Designing an antibody Fv against an Enterococcaceae glutaredoxin family protein

A glutamate stood out at this site, a charged residue in a loop otherwise lined with proline, valine and isoleucine. It belonged to the target, a glutaredoxin family protein from Enterococcaceae, and the binder was an antibody Fv. All structures and outcomes described here were predicted by computation, and none was checked in the laboratory.

Target sequence: MSKDSKVIVFSKAGCGQCFGAKMFLKQHNIPFEEIDIEASDENRKNFDQYGFDSLPVIVSPVIEPFSGFRPSNLQEIKEGMIS

Starting design: VH: QVQLQQSDAELVKPGASVKISCKASGYTFIFQFTHWVKQKPEQGLEWIGYIVVLFGRTKYNEKFKGKATLTADKSSSTAYMQLNSLTSEDSAVYFCKMRAAGYWGQGTTLTVSS VL: DIVMTQSQKFMSTSLGNRVSVTCKASQNVGDSLAWFQQKPGQSPKTLIYSTTSRASGVPDRFTGSGSGTDFTLTINNVQSEDLAEYFCQQTGQEPYTFGGGTKLEIK

Predicted complex (target, then binder):
Amino acid sequence: MSKDSKVIVFSKAGCGQCFGAKMFLKQHNIPFEEIDIEASDENRKNFDQYGFDSLPVIVSPVIEPFSGFRPSNLQEIKEGMIS
Amino acid sequence: QVQLQQSDAELVKPGASVKISCKASGYTFIFQFTHWVKQKPEQGLEWIGYIVVLFGRTKYNEKFKGKATLTADKSSSTAYMQLNSLTSEDSAVYFCKMRAAGYWGQGTTLTVSS
Amino acid sequence: DIVMTQSQKFMSTSLGNRVSVTCKASQNVGDSLAWFQQKPGQSPKTLIYSTTSRASGVPDRFTGSGSGTDFTLTINNVQSEDLAEYFCQQTGQEPYTFGGGTKLEIK
Repeated sequence: MSKDSKVIVFSKAGCGQCFGAKMFLKQHNIPFEEIDIEASDENRKNFDQYGFDSLPVIVSPVIEPFSGFRPSNLQEIKEGMIS
Repeated sequence: QVQLQQSDAELVKPGASVKISCKASGYTFIFQFTHWVKQKPEQGLEWIGYIVVLFGRTKYNEKFKGKATLTADKSSSTAYMQLNSLTSEDSAVYFCKMRAAGYWGQGTTLTVSS
Repeated sequence: DIVMTQSQKFMSTSLGNRVSVTCKASQNVGDSLAWFQQKPGQSPKTLIYSTTSRASGVPDRFTGSGSGTDFTLTINNVQSEDLAEYFCQQTGQEPYTFGGGTKLEIK
């Protein structure tokens, strides 16, 4: 699976919903890249472009970007990513 | 600053086809769902469909299947909508927008006149 | 298709007042509801997404509320630049449908 096919998770330290989303992805062997919005100004800028004001923000090729820990959305990503 | 720039207004004859472009700038285009919307003054707004630019994956409102074809060029960050077999009913302003809650293009006026 | 109804086609108010624009969905759309502002001769502008979240650069006098089938856009302290048409759109179920619009006049 190429890097362009990965799920992207915008997160920060101490974010409980971010932890929940990452654990779902790990438990189901869904590859993802985590982007810590506090690690650089560039990461914050990239996060801001999606127009959400809460974390996590989940970006995938399967469904539209969304914010928060949303198990039904993550289930849909799982089904779209696993062939 | 995010910007969606659409191609210029079109005046065409019935039966023709047109291709409207939507170029994104100031934004990461990958995994962008680019939506298309039709607006007629008395009929309001209608969602046409979207394209996931990286994968070319499309979804269409059933009303527009066969009328609209959505494509994209990820290298130029440009989405396209082709409208086929044009009739006067296709005369409208067409907008692109990034994802459902995102930014809107300036609109492209299509006039189909005999 | 989910029908989005904005029962008020026209509303009139005065500067500084509070006005509420309503939108009703024919089926539950959760919180998947956006509000747009369209000024005369312009493209729409996103005000609110996910029912309550203000888009970047939108003044805090615009607030969204509701859930499920009943949604409200509230404009506090109405300003002259708020002269526009306001649309809702649901994105909970394809096809993503819009309300018919509410034109706000300021006297």

Numbering ran sequentially along each chain, without an antibody scheme, which made that glutamate target E64. Binder residues are labelled heavy or light, and "the parent sequence" means the best design at the time.

Variant 1. Heavy F55T replaced a ring that lay against target S5 and P61. Heavy R99P removed an arginine that touched target F52 and P65 and hydrogen-bonded to the backbone of target Y50. Judged against the parent sequence, the predicted hold was neither firmer nor looser, and neither mutation was kept. Heavy T55 found no lasting partner, while heavy P99 met target E64 and P65 and heavy A101 reached target G51. Gains may have balanced losses.

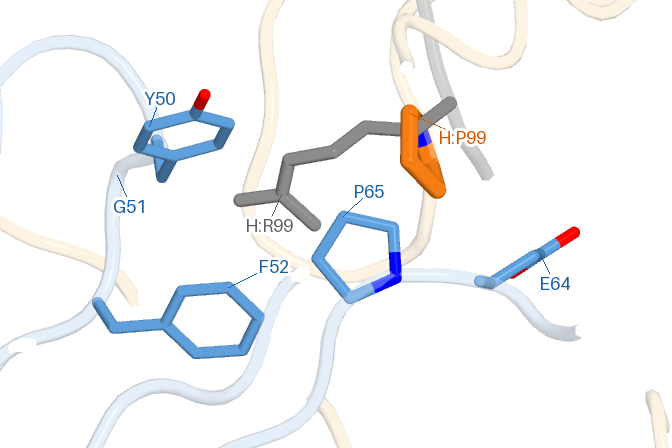
Heavy R99P is shown with the old side chain gray, the new one orange, and target Y50, F52, E64 and P65 blue. Throughout, dashed lines are the polar contacts of just the one model drawn; the text counts only contacts that most of the models share.

Variant 2. Heavy V52L enlarged a residue that grazed target P61, and light D31Q neutralized the partner in a salt bridge with target R70. As for this pair, the binder ended up with weaker predicted binding, and the parent sequence stayed. No reliable pose emerged, so crowding and the lost charge remained only possible explanations.

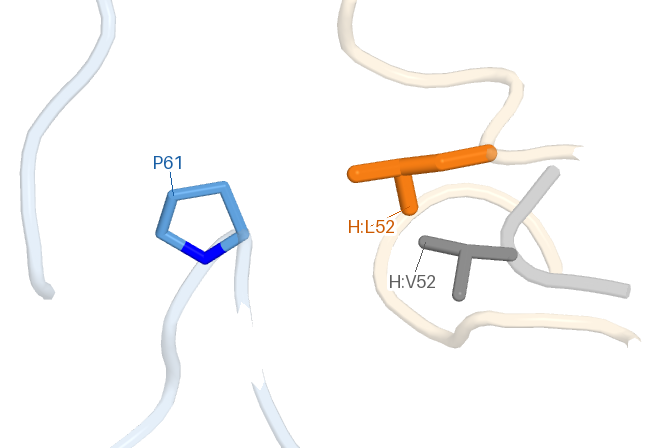
Heavy V52L is shown beside target P61.

Variant 3. Heavy L54E changed a leucine resting on target D4, and heavy A101P changed an alanine with no consistent contact. The variant's predicted affinity rose above that of the parent sequence, and both mutations were carried forward. Heavy P101 lay against target Y50, although heavy E54 had no steady partner and heavy R99 let go of target F52 and P65. Proline may have stiffened its loop while offering the tyrosine a nonpolar surface, but its effect was not isolated.

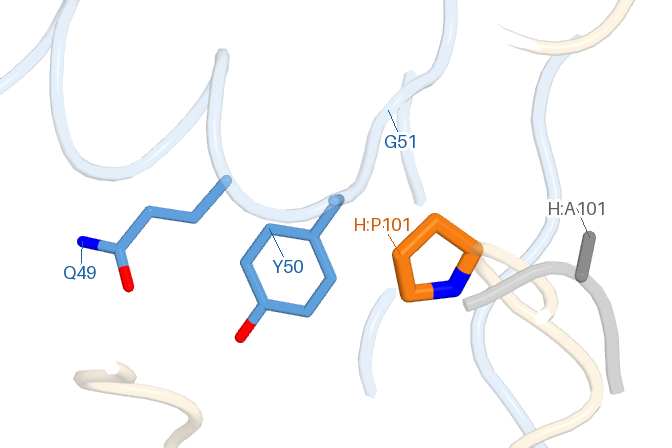
Heavy A101P is shown with target Q49, Y50 and G51.

Variant 4. Heavy F33Y added a hydroxyl to a ring lying across target V62, I63 and E64, while heavy F55T removed a ring touching target P61. Compared with the parent sequence, the modelled hold was firmer, and both mutations were kept. In a shifted pose, heavy Y33, T55 and Y50 hydrogen-bonded to the target backbone at S60, P61 and E64, respectively. Satisfying those polar backbone groups plausibly outweighed losing the bond from heavy R57 to target P61 and the light chain's links to target R70.

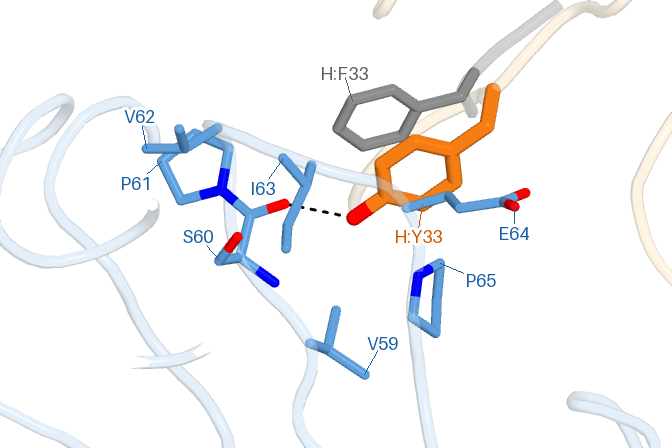
Heavy F33Y is shown along target V59 through P65.

Variant 5. Heavy F31V shrank a side chain covering target V59, S60 and P61, and light S32Y enlarged one that brushed target R70. With these mutations, the binder was predicted to bind far worse, and both were dropped. Light Y32 gained packing and a hydrogen bond with target R70, but heavy V31 reached only target V59, and heavy Y33 lost target I63. Valine was probably too small to cover the patch.

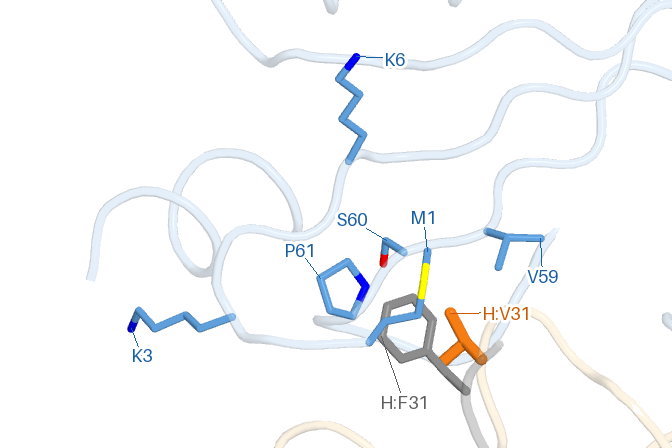
Heavy F31V is shown with target K3, V59, S60 and P61.

Variant 6. Heavy F31L replaced the same ring over target V59 to P61. Heavy Y50F took the hydroxyl from a tyrosine that touched target I63 and E64 and bonded to the latter's backbone. Predicted affinity sank far below that of the parent sequence, which was retained. Without a trustworthy pose, contacts could not explain the fall, though either the lost ring or the lost hydrogen bond could have mattered.

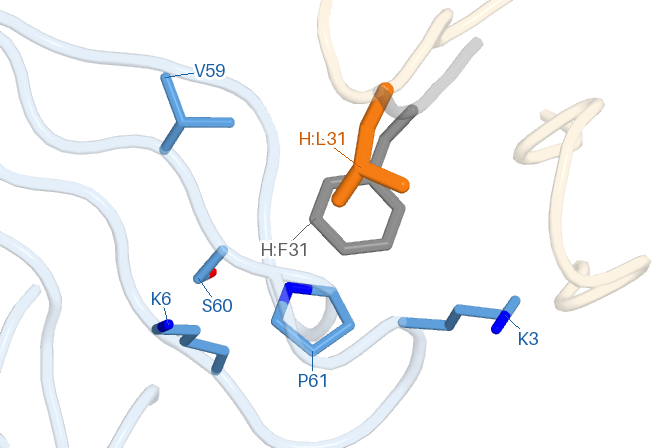
Heavy F31L is shown with target K6, V59, S60 and P61.

Variant 7. Heavy R99E reversed the charge of a residue leaning on target F52, and light S53N replaced a serine hydrogen-bonded to target D53. Against the parent sequence, the computed hold was far looser, and the variant was discarded. It could not be placed on the target with confidence. One possibility was repulsion between the new glutamate and target E64.

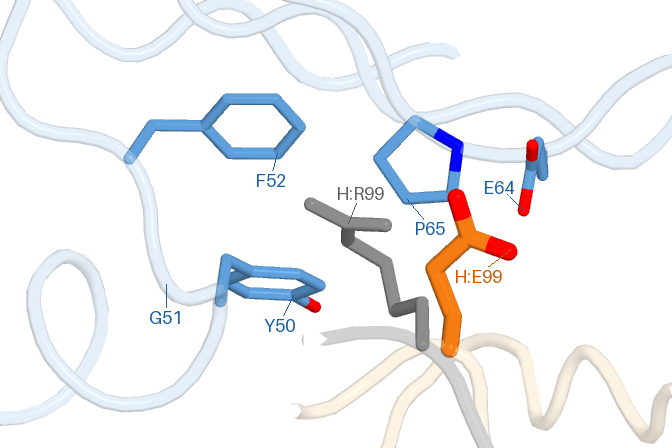
Heavy R99E, laid onto the parent sequence's pose, is shown with target F52, E64 and P65.

Variant 8. Heavy R57L replaced an arginine lying against target V62, and light S53K replaced the serine bonded to target D53. Here the binder ended up with much weaker predicted binding, so neither was kept. Heavy L57 still touched target V62, but light K53 hardly reached target D53. Heavy Y50 lost its packing against target E64, light Y96 its bond to that glutamate, and heavy T55 its bond to target P61. A loosened grip on the loop was the likely cost.

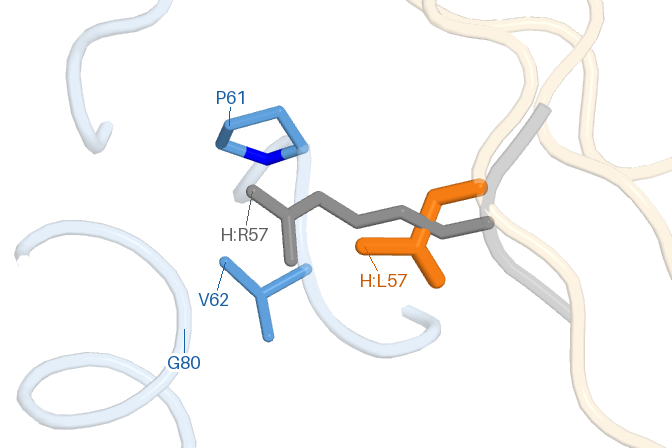
Heavy R57L is shown with target P61, V62 and G80.

Variant 9. Heavy F29V removed a ring resting on target Q49 and Y50, and heavy R99L removed the arginine beside target F52. The expected affinity fell below that of the parent sequence, which stood. Heavy V29 kept only target Y50, and heavy L99 met target E64. Heavy I30 and Y33 gained hydrogen bonds, but heavy Y50 and T55 lost theirs to the loop backbone, apparently an unequal trade.

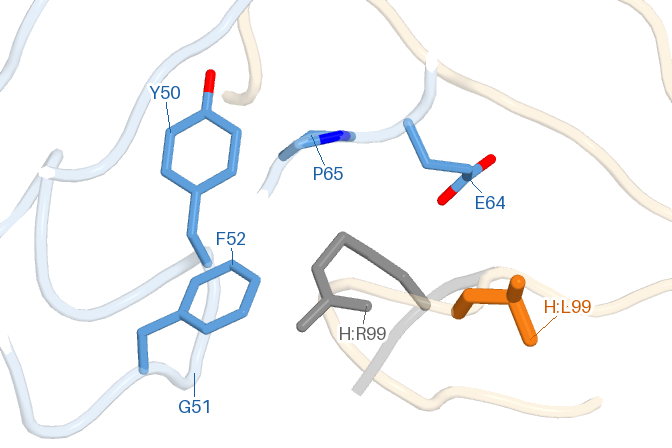
Heavy R99L is shown with target Y50, F52, E64 and P65.

Variant 10. Heavy I30Y put a ring in place of an isoleucine touching target K6 and I8, and heavy R57K exchanged one positive residue for another against target V62. Relative to the parent sequence, the predicted hold was firmer, and both mutations went forward. Heavy Y30 lay on target I8 and I35, while heavy K57 kept target V62. The longer aromatic side chain may have suited those nonpolar strand residues, although the lysine could also have contributed.

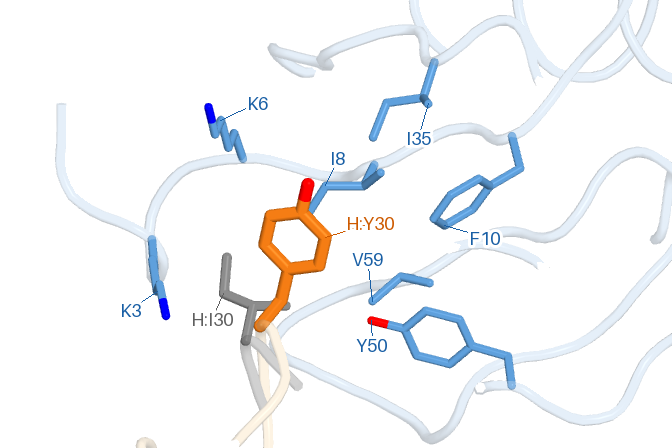
Heavy I30Y is shown with target K6, I8, F10 and I35.

Variant 11. Heavy Y27Q changed a residue with no stable contact. Heavy R99G deleted a side chain that touched target F52 and by now formed a salt bridge with target E64. As for this combination, modelled binding ended up worse, and it was set aside. The pose moved, with heavy Q27 engaging target Q49, heavy G99 scarcely reaching target E64, and heavy Y50 leaving the loop. The new contacts seemingly could not replace those around the glutamate.

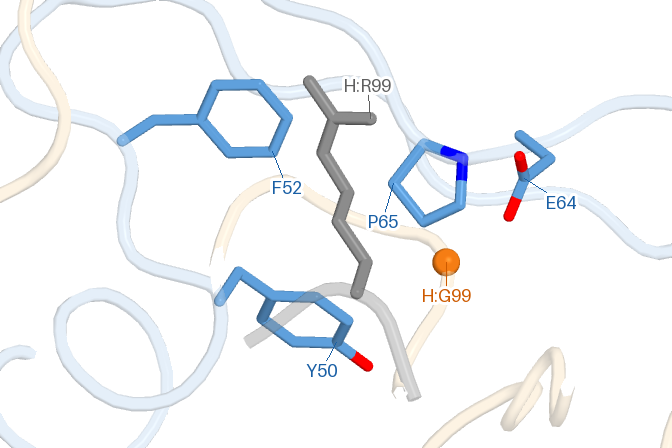
Heavy R99G is shown with target Y50, F52, E64 and P65.

Variant 12. Heavy Y33F removed the hydroxyl bonded to the backbone of target S60, and light S53K again replaced the serine bonded to target D53. Computed affinity dropped below that of the parent sequence, and neither mutation was adopted. Light K53 formed a salt bridge with target D53, and heavy F33 still lay along the loop, but the pose shifted and heavy Y50 lost target I63 and E64. Together with variant 4, this suggested that the hydroxyl helped to position the binder.

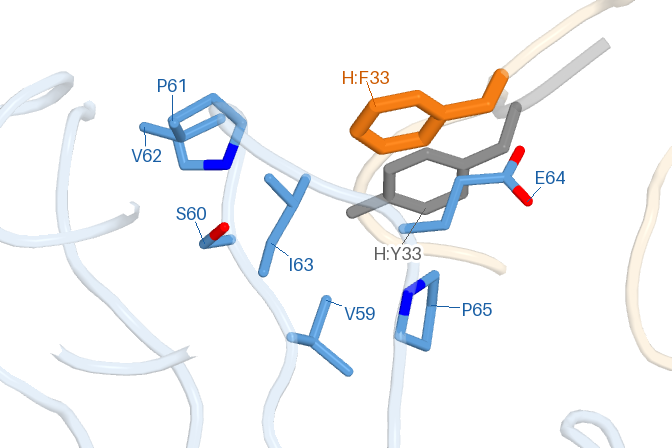
Heavy Y33F is shown along target V59 through P65.

Variant 13. Heavy Y33T removed the tyrosine that bonded to target S60 and covered target I63 to P65, while heavy K59H replaced a lysine salt-bridged to target E76. Beside the parent sequence, the predicted hold was much looser, and the variant was dropped. Heavy T33 touched only target E64, and heavy H59 settled on target I63. Both the smaller contact surface and the missing charge pair may have hurt.

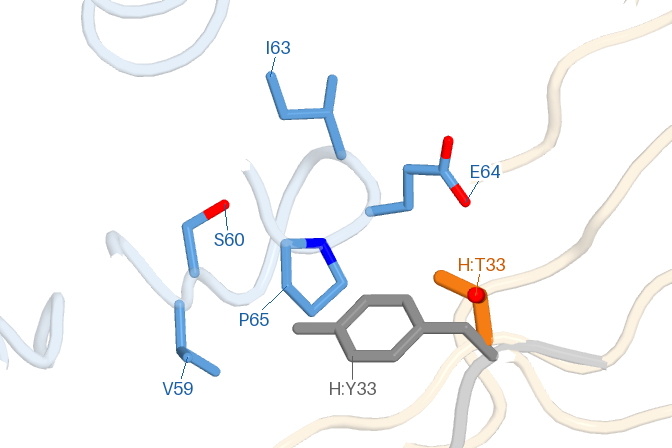
Heavy Y33T is shown with target S60, I63, E64 and P65.

Variant 14. Heavy Y30H put a smaller ring where tyrosine met target I8 and I35, and light G92E added an acid at a position without steady contact. With this pair, the binder was expected to bind about as well as before, so the parent sequence remained. Heavy H30 kept only target I8, while light E92 formed a salt bridge with target R70. The effects may have cancelled, or both may have been small.

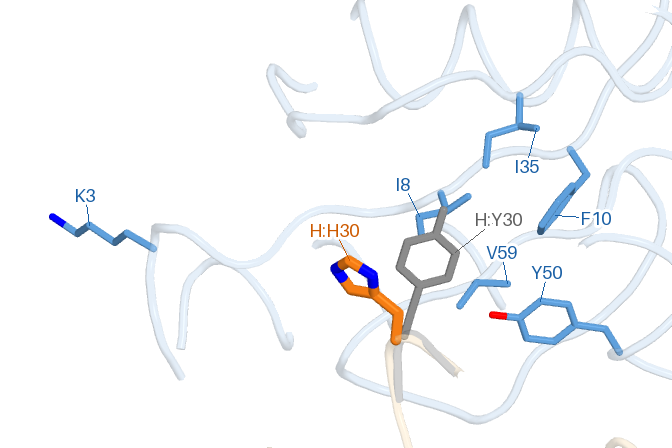
Heavy Y30H is shown with target I8, F10 and I35.

Variant 15. Heavy F29L replaced the ring against target Q49, and heavy F31T replaced the ring against target K3, V59, S60 and P61. Predicted affinity fell far below that of the parent sequence, and both were rejected. There was no dependable pose to inspect, but the result fitted the earlier declines when either phenylalanine was exchanged for something smaller.

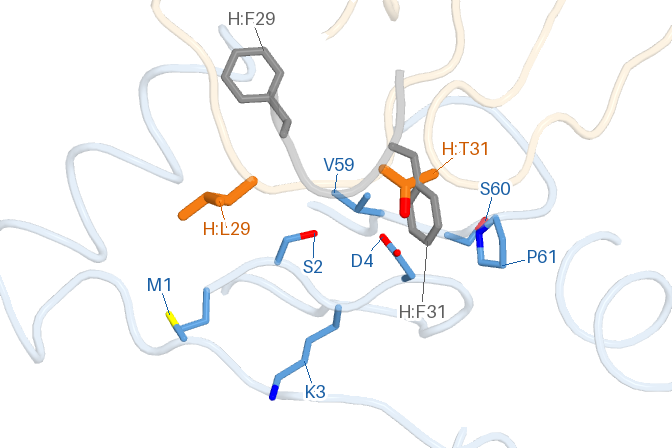
Heavy F31T and F29L are shown with target K3, V59, S60 and P61.

Variant 16. Heavy F29L again removed the ring beside target Q49, this time with heavy E54Y, at a position that only skimmed target D4. Judged against the parent sequence, the modelled hold was far looser, and neither was kept. In a shifted pose, heavy L29 met target Y50, heavy Y54 found no lasting partner, and heavy Y50 lost the loop. Heavy F29 may have helped to orient the binder, though the bulky new tyrosine could have shared the blame.

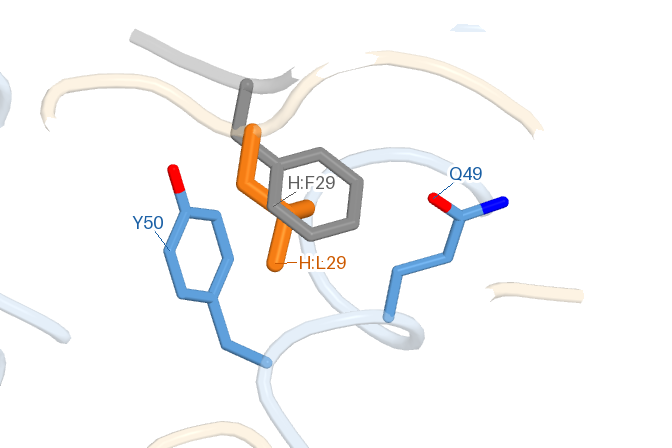
Heavy F29L is shown with target Q49 and Y50.

The best design overall was variant 10, which carried heavy I30Y, F33Y, L54E, F55T, R57K and A101P with an unchanged light chain. It was predicted to bind far better than the starting design, and its interface was modelled with moderate confidence.

Final design: VH: QVQLQQSDAELVKPGASVKISCKASGYTFYFQYTHWVKQKPEQGLEWIGYIVVETGKTKYNEKFKGKATLTADKSSSTAYMQLNSLTSEDSAVYFCKMRAPGYWGQGTTLTVSS VL: DIVMTQSQKFMSTSLGNRVSVTCKASQNVGDSLAWFQQKPGQSPKTLIYSTTSRASGVPDRFTGSGSGTDFTLTINNVQSEDLAEYFCQQTGQEPYTFGGGTKLEIK

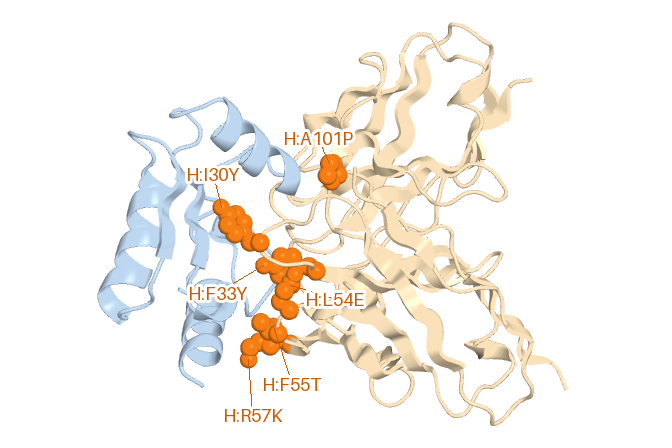
The final complex is shown with the target pale blue, the binder pale orange, and side chains that differed from the start as orange spheres.

The predictions favored a binder that gripped the target loop from S60 to P65 through both packing and hydrogen bonds to its backbone. Tyrosines at heavy 33 and 50 and threonine at heavy 55 supplied that combination, with heavy V52 against target P61 and a long, positive residue at heavy 57 against target V62. Target E64 was best surrounded by polar partners: heavy H35, light Y96 and the positive heavy R99.

Beside the loop, the predictions favored aromatic residues at heavy 29, 30 and 31, facing target Q49, the I8 and I35 patch, and V59 to P61, respectively. At the edges, the best design kept lysine at heavy 59 for target E76 and a small serine at light 53 for target D53.

The predictions argued against shrinking heavy F29, F31 or Y33, removing the hydroxyl of heavy Y33 or Y50, or gaining peripheral contacts at the loop's expense. Glutamate, leucine and glycine at heavy 99 were also disfavored, although proline was tolerated in the starting design. Because mutations always came in pairs, each of these preferences remained an inference, strongest where several variants agreed.